# Antibody Fv variants against a putative ferrous iron transport protein A

The target is putative ferrous iron transport protein A from Bdellovibrio.

Target sequence: MNLHDMTIKSGQSVEITGFAGEDVLRERLHEMGLRVGSIITILGKAPFGGPLLIRFNTSFLALRKEEASCALVMLK

Starting Fv, numbered sequentially along each chain: VH: EVQLVQSGAEVKKPGSSVKVSCKASGGGSDDYFVSWVRQAPGQGLEWMGGIFVTFELPNYAQKFQGRVTITADESTSTAYMELSSLRSEDTAVYYCARDPINAGRKPATETSWGQGTLVTVSS VL: NFMLTQPHSVSESPGKTVTISCTRSSGSIDPNLVYWYQQRPGSAPTTVIYRGDKRASGVPDRFSGSIDSSSNSASLTISGLKTEDEADYYCQSIDFNKIIWVFGGGTKLTVL

Computed backbone of the complex, before any changes:
């Protein structure tokens, strides 16, 4: 289950279990500080296929659809 | 470098509403959190609320819940604050302030402040 | 919500060092969520310190920020005081879970 396709409820926390997809997109997620085991909280999704807003550590991150699709997650 | 330009000063009667705008330039339409902060004459800074602009997700201080509405138009990089049912104690300078959402692409930077908008509420 | 408490005023002579405290009332202070602003009379605030200890663009090295976990406080330290440092200083933090900004009451710095 990836972060983009997951049914999202505001305030849900998920754990990153792995990464998939294109190397360039996975490297972007790594540069944002996301790792296997990272706990993130979903805050909302922009309209019209726009980015996903998450809370991670002390940062708010905007993940594009293609970036979120590369993050494999499970509910916490 | 982001510059925040606010709408001009307003004189309002008690019971009316005011809507102040805050337009970002120089930074484009990056994902940001925009706060609205007011300062009554001789007083400190008071947070009213804010919005994640791209996501249109507002959050309000409890004191202003029900009287303040914060909105944004991502396409114009503009945030708005509307305060209703104005009273004389709402006379203040209203500031917007903007923090970037840390997208991991650049380090987080300092808060940018607008120039302020004087709102005077008088009979 | 938590409160941030600052001294109402501080004063010191040119060339000396002053420290302005900012104490959080409940919950642990997080250095990554502490900001300091300077406001000169008649002007908008400007950022001095962001994320606990990082100087904003154009801010002299004599300004520094720090965190003391044992007292649950942040501090703004200004060394080599100059008369142009006379201003109001505000600390600010964030209730990260509720996404609420909290300002300290402000400190008037007088340079004698």
């Amino acid at each position: 289950m990836n972060l983009h396709d997951m049914t999202i409820k505001s305030g849900q926390s998920v754990e990153i279990t792995g990464f998939a997809g294109e190397d360039v997109l996975r490297e972007r997620l790594h540069e944002m500080g996301l790792r296997v085991g990272s706990i993130i909280t979903i805050l909302g999704k922009a309209p019209f296929g726009g980015p996903l807003l998450i809370r991670f550590n002390t940062s708010f991150l905007a993940l594009r659809k293609e970036e979120a699709s590369c993050a494999l997650v499970m509910l916490k | 470098e982001v510059q925040l330009v606010q709408s001009g000063a307003e004189v309002k009667k008690p019971g009316s509403s005011v809507k102040v705008s805050c337009k970002a330039s120089g930074g484009g339409s990056d994902d940001y959190f925009v706060s609205w902060v007011r300062q009554a004459p001789g007083q400190g800074l008071e947070w009213m609320g804010g919005i994640f602009v791209t996501f249109e997700l507002p959050n309000y201080a409890q004191k202003f819940q029900g009287r303040v509405t914060i909105t944004a138009d991502e396409s114009t990089s503009t945030a708005y604050m509307e305060l209703s049912s104005l009273r004389s104690e709402d006379t203040a300078v209203y500031y917007c302030a903007r923090d970037p959402i840390n997208a991991g692409r650049k380090p987080a930077t300092e808060t940018s402040w607008g120039q302020g908008t004087l709102v005077t509420v008088s009979s | 919500n938590f409160m941030l408490t600052q001294p109402h005023s501080v004063s010191e002579s040119p060339g000396k060092t002053v420290t302005i405290s900012c104490t959080r009332s409940s919950g642990s202070i997080d250095p990554n969520l502490v900001y300091w602003y300077q406001q000169r009379p008649g002007s908008a605030p400007t950022t001095v310190i962001y994320r606990g200890d990082k100087r904003a663009s154009g801010v002299p090295d004599r300004f520094s920020g720090s965190i003391d976990s044992s007292s649950n406080s942040a501090s703004l330290t200004i060394s080599g005081l100059k008369t142009e440092d006379e201003a109001d200083y505000y600390c600010q933090s964030i209730d990260f879970n509720k996404i609420i900004w909290v300002f300290g009451g402000g400190t008037k710095l007088t340079v004698l």

All structures and binding changes described here are computational predictions, not experimental observations.

## 1. Heavy-chain L57M+N102F

Predicted binding after L57M+N102F is on par with that of the starting design, which remains the incumbent. Both original residues only graze the target. In CDR-H2, M57 packs against target L43 and L53, while F102 in CDR-H3 meets target M32 and L61 and forms a backbone hydrogen bond with F60. These added contacts bring no net benefit.

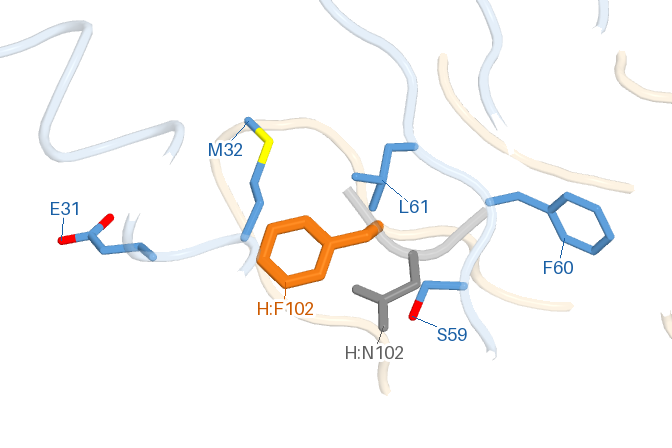
Heavy-chain N102F near target M32, F60 and L61, with the old side chain gray, the new one orange and target residues blue. The close-ups each come from a single predicted structure, whose polar contacts are dashed; the text goes by what most predictions agree on, which may be fewer bonds.

## 2. Heavy-chain G104P

The G104P substitution is predicted to help binding greatly and is carried forward. The CDR-H3 glycine only brushes target M32 and L61, whereas proline rests against R28, M32, L63 and E67. Heavy-chain N102 also gains a backbone hydrogen bond with target A62. Proline probably both supplies packing surface and restrains the loop.

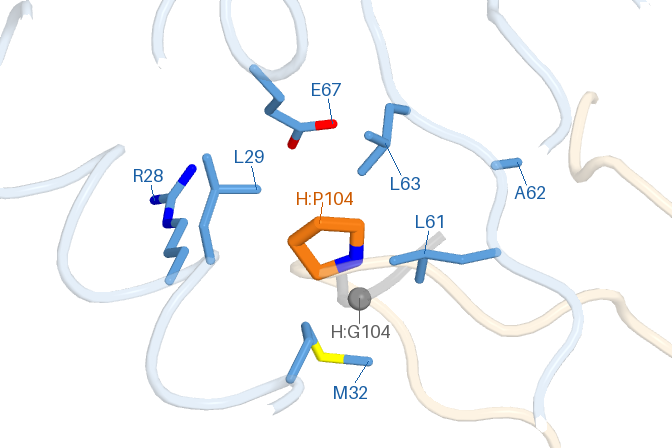
Heavy-chain G104P near target R28, M32, L63 and E67, with the old binder superimposed on the new pose.

## 3. Heavy-chain I101M

I101M appears detrimental to predicted binding and is dropped. The CDR-H3 isoleucine contacts target L53, F60 and L61, but methionine retains only F60. A compact, branched side chain seems to suit these hydrophobic strands better than a flexible one.

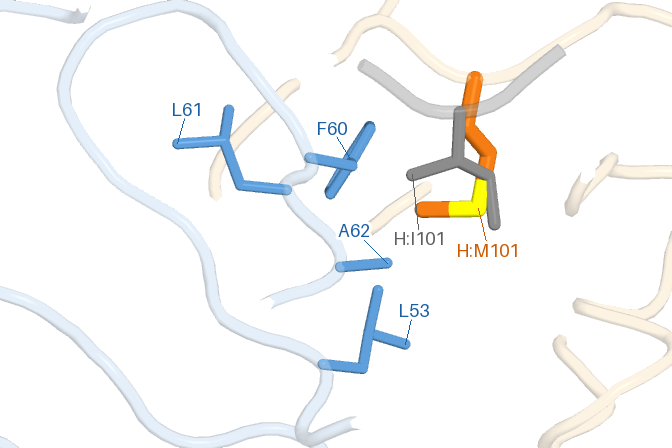
Heavy-chain I101M near target L53, F60 and L61.

## 4. Heavy-chain N102F

For N102F alone, the computed verdict is strongly unfavorable, and the incumbent stands. Phenylalanine trades hydrogen bonds with target S59 and the A62 backbone for packing against F60, and heavy-chain P104 loses target L63 and E67. Variant 1 had neither the proline nor the A62 bond to lose, which may explain its tolerance of phenylalanine.

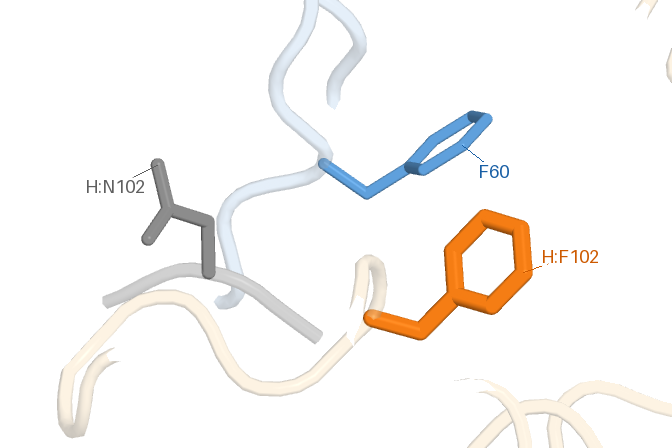
Heavy-chain N102F near target F60, with the old binder superimposed on the new pose.

## 5. Heavy-chain F52W+A103F

Modelled binding after F52W+A103F is far worse than that of the incumbent. W52 in CDR-H2 keeps the contacts with target L53 and F60, and position 103 still hardly engages. However, heavy-chain N102 loses its backbone bond with target A62, and heavy-chain P104 loses target L63 and E67. Added bulk may displace CDR-H3, although neither substitution can be blamed individually.

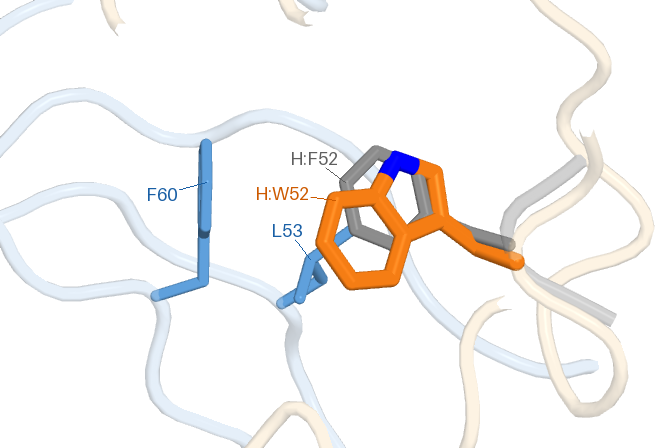
Heavy-chain F52W near target L53 and F60.

## 6. Heavy-chain S29D

The S29D substitution is neutral for predicted binding and is not kept. The CDR-H1 serine grazes target R64, while aspartate makes no lasting contact despite its complementary charge, suggesting a peripheral position.

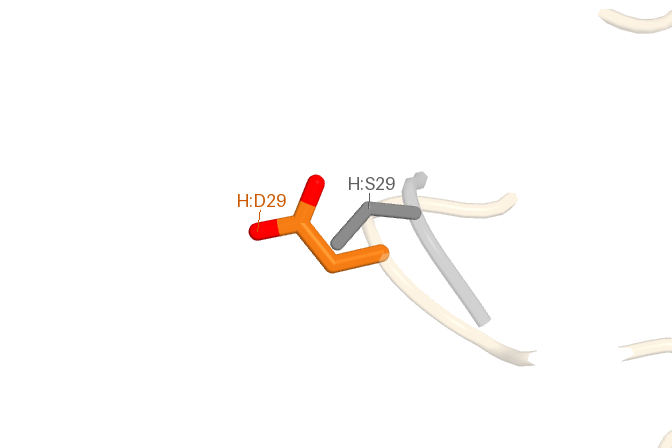
Heavy-chain S29D, with no target residue near enough to show.

## 7. Heavy-chain F52L

F52L appears highly detrimental to computed binding and is rejected. Phenylalanine lies against target L53 and F60, and the smaller leucine may cover them poorly. The variant cannot be placed reliably on the target, so its contacts cannot confirm this.

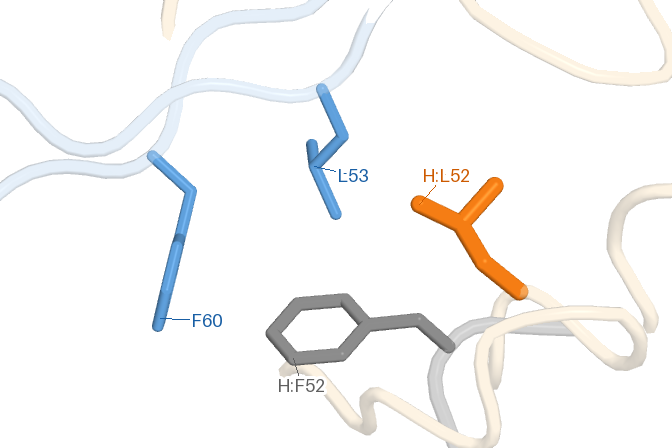
Heavy-chain F52L with target L53 and F60.

## 8. Heavy-chain L57M

For L57M alone, the predicted verdict is neutral, and leucine stays. Methionine preserves the contact with target L43 and adds L53, so either hydrophobic side chain seems adequate.

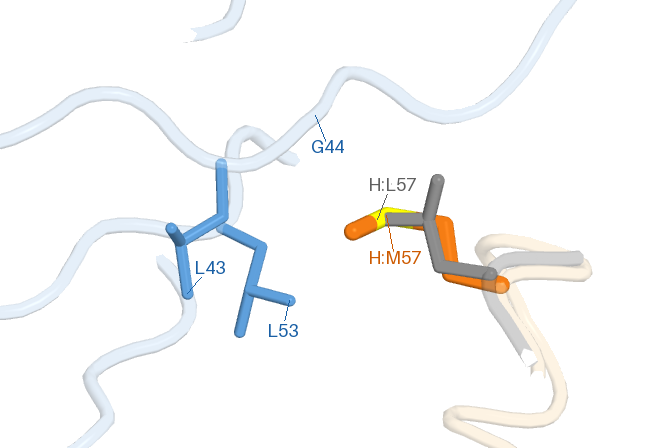
Heavy-chain L57M near target L43, G44 and L53.

## 9. Heavy-chain N102I

Binding after N102I is expected to be worse than that of the incumbent. Isoleucine gives up the hydrogen bonds with target S59 and A62 and packs against L53, F60 and L61. Meanwhile, heavy-chain I101 loses target L53 and L61, and heavy-chain P104 loses target L63. The adjacent isoleucines may compete for one surface.

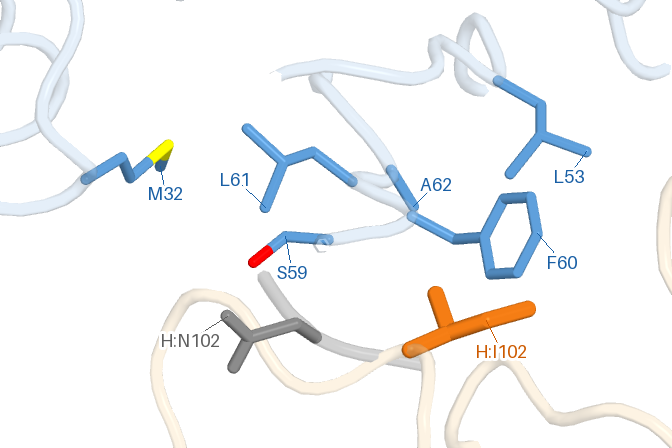
Heavy-chain N102I near target L53, S59, F60, L61 and A62.

## 10. Heavy-chain F55W

The F55W substitution helps predicted binding and gives a new incumbent. In CDR-H2, tryptophan retains phenylalanine's contacts with target K45, A46, P51, L52 and L53, extends to G44 and A62, and hydrogen-bonds to the P51 backbone. Its larger ring system and NH donor plausibly account for the gain.

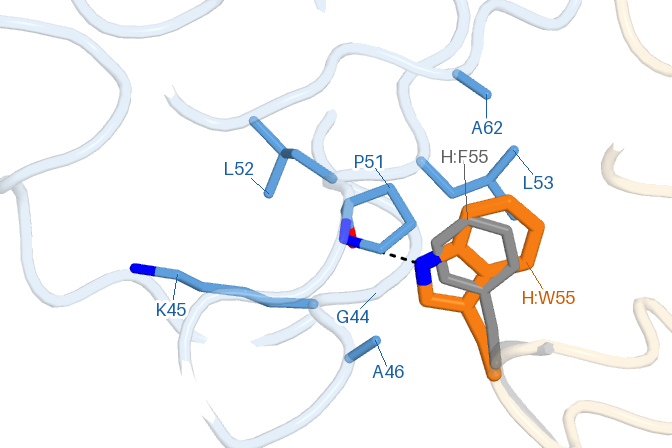
Heavy-chain F55W near target G44, K45, P51, L53 and A62.

## 11. Heavy-chain W55Q

W55Q appears severely detrimental to modelled binding, so tryptophan stays. Glutamine preserves the hydrogen bond to the target P51 backbone, but its packing shrinks to K45 and L53. The bond seems insufficient without a broad aromatic surface.

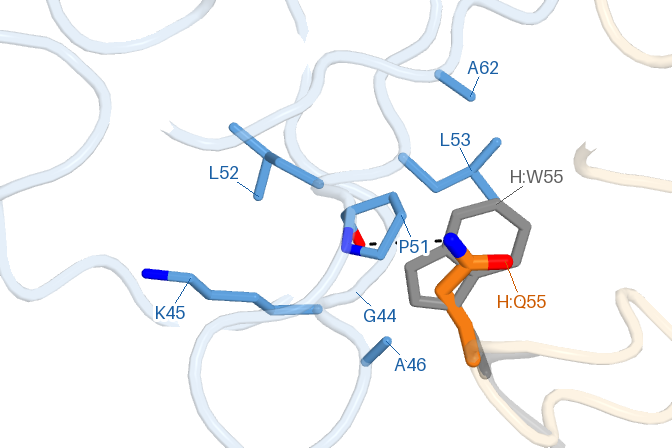
Heavy-chain W55Q near target K45, P51 and L53.

## 12. Heavy-chain N102E+A103T

For N102E+A103T, the computed verdict is favorable, and both are carried forward. E102 keeps asparagine's contact with target L61 and backbone bond with A62, adding M32 packing and an S59 hydrogen bond. T103 settles against target A62, which alanine only skimmed. Glutamate may fit by combining a nonpolar stem with a polar tip, but the gain belongs to the pair.

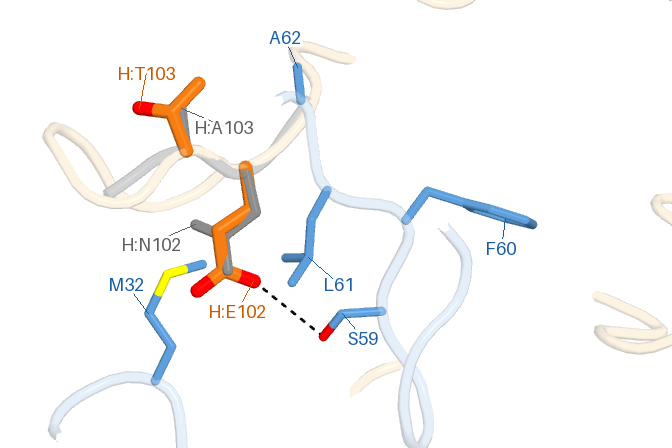
Heavy-chain N102E+A103T near target M32, S59, L61 and A62.

## 13. Heavy-chain P104K

Predicted binding after P104K is far worse than that of the incumbent. Lysine forfeits proline's packing against target R28, M32, L63 and E67 and brings a positive charge near R28. Lost packing, repulsion and a looser loop may all contribute.

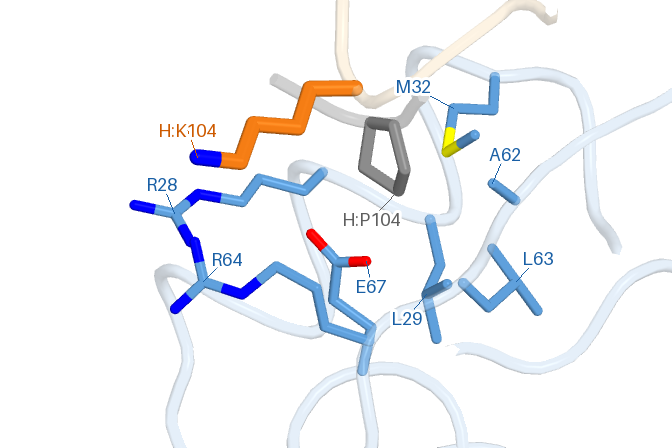
Heavy-chain P104K near target R28, M32, L63 and E67.

## 14. Heavy-chain T54V

The T54V substitution is neutral for modelled binding and is not adopted. These similarly shaped CDR-H2 side chains both rest on target P51, suggesting that the hydroxyl matters little.

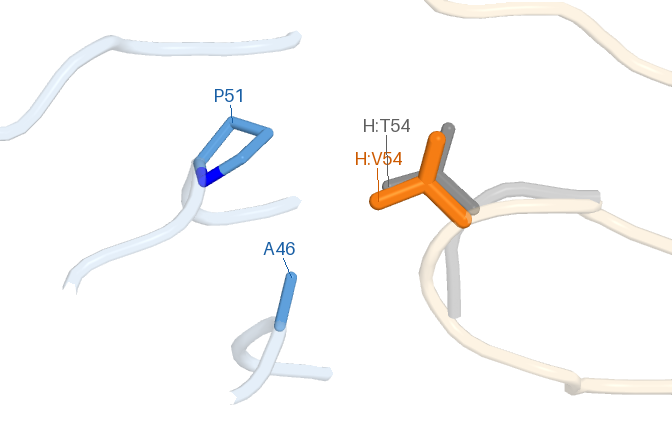
Heavy-chain T54V near target A46 and P51.

## 15. Heavy-chain W55F+R105Y

W55F+R105Y appears detrimental to predicted binding and is dropped. F55 loses target G44, A46 and A62 and the P51 hydrogen bond. In CDR-H3, Y105 contacts target R28 and E67, removing arginine's like-charge approach to R64 but also its salt bridge with E67. Reversing variant 10 could explain the decline, leaving the effect of R105Y unresolved.

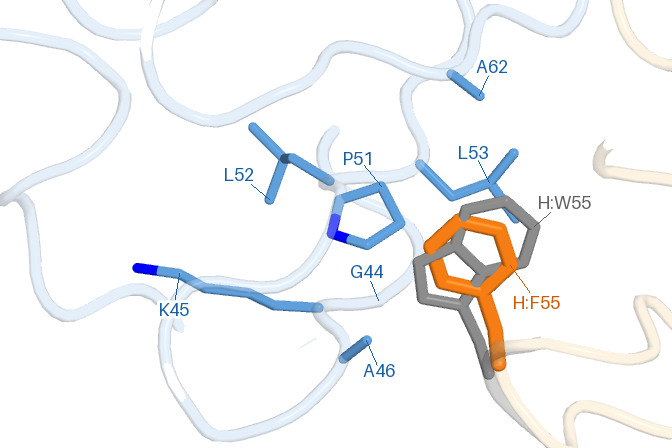
Heavy-chain W55F near target G44, A46, P51 and A62.

## 16. Light-chain I94V

For I94V, the computed verdict is neutral, and the incumbent stands. Neither side chain holds a stable target contact from this CDR-L3 position, which probably explains the tolerance.

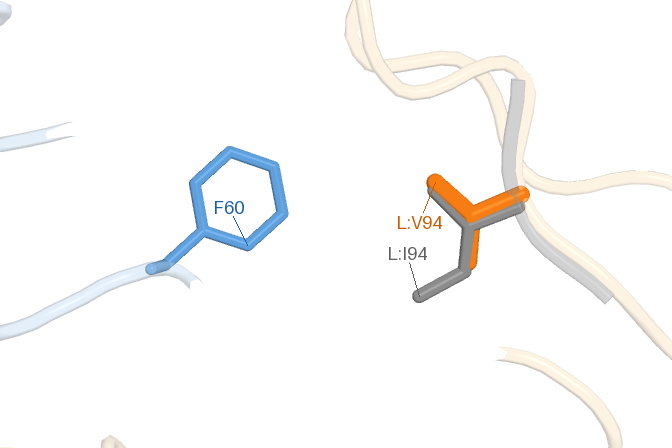
Light-chain I94V with target F60.

## 17. Light-chain L33I

Expected binding after L33I is on par with that of the incumbent, which is retained. Both isomers pack against target T58 from CDR-L1. Light-chain D30 gains a hydrogen bond to target T58, and light-chain W101 reaches target F60, without evident benefit.

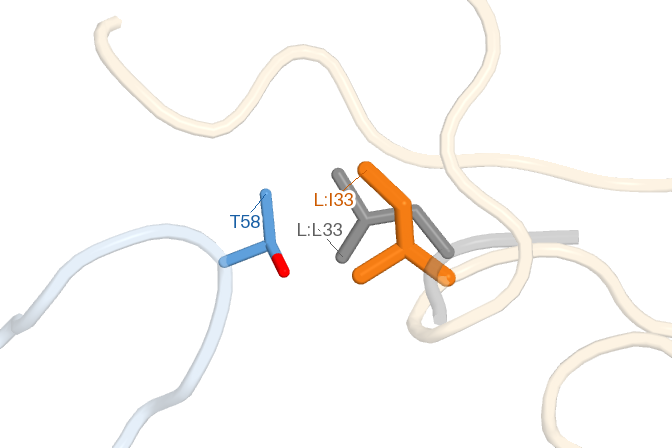
Light-chain L33I near target T58.

## Best design and predicted preferences

The best design carries heavy-chain F55W+N102E+A103T+G104P and is predicted to bind far better than the start.

Final Fv: VH: EVQLVQSGAEVKKPGSSVKVSCKASGGGSDDYFVSWVRQAPGQGLEWMGGIFVTWELPNYAQKFQGRVTITADESTSTAYMELSSLRSEDTAVYYCARDPIETPRKPATETSWGQGTLVTVSS VL: NFMLTQPHSVSESPGKTVTISCTRSSGSIDPNLVYWYQQRPGSAPTTVIYRGDKRASGVPDRFSGSIDSSSNSASLTISGLKTEDEADYYCQSIDFNKIIWVFGGGTKLTVL

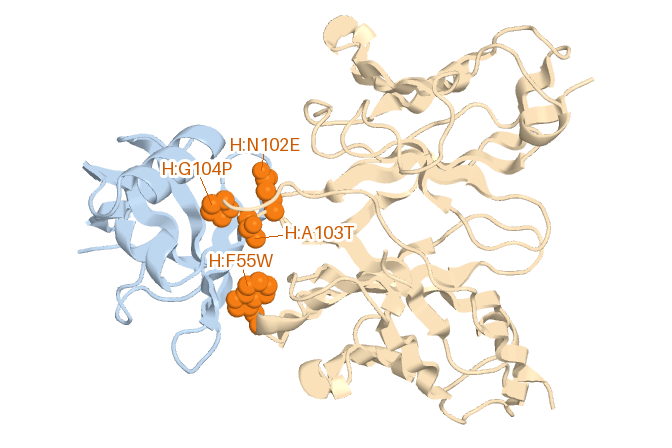
The final complex, with the target pale blue, the binder pale orange and side chains differing from the start as orange spheres.

The predictions favor close hydrophobic coverage of the target strands around L53 and F60, using phenylalanine at heavy-chain 52, tryptophan at 55 and isoleucine at 101. They also favor proline at heavy-chain 104, against target R28, M32, L63 and E67, and a polar residue at heavy-chain 102 that preserves the backbone bond with target A62. Of those tried, glutamate paired with heavy-chain T103 fares best.

Heavy-chain R105 forms a salt bridge with target E67, while light-chain N32 and F96 engage the region around target T58, but their individual contributions are untested. The substitutions tried at heavy-chain 29, 54 and 57 and light-chain 33 and 94 make little computed difference.

On the heavy chain, the predictions argue against smaller, nonaromatic residues at 52 or 55, methionine at 101, lysine at 104, enlarging 52 and 103 together, and bulky hydrophobic residues at 102 once P104 is in place.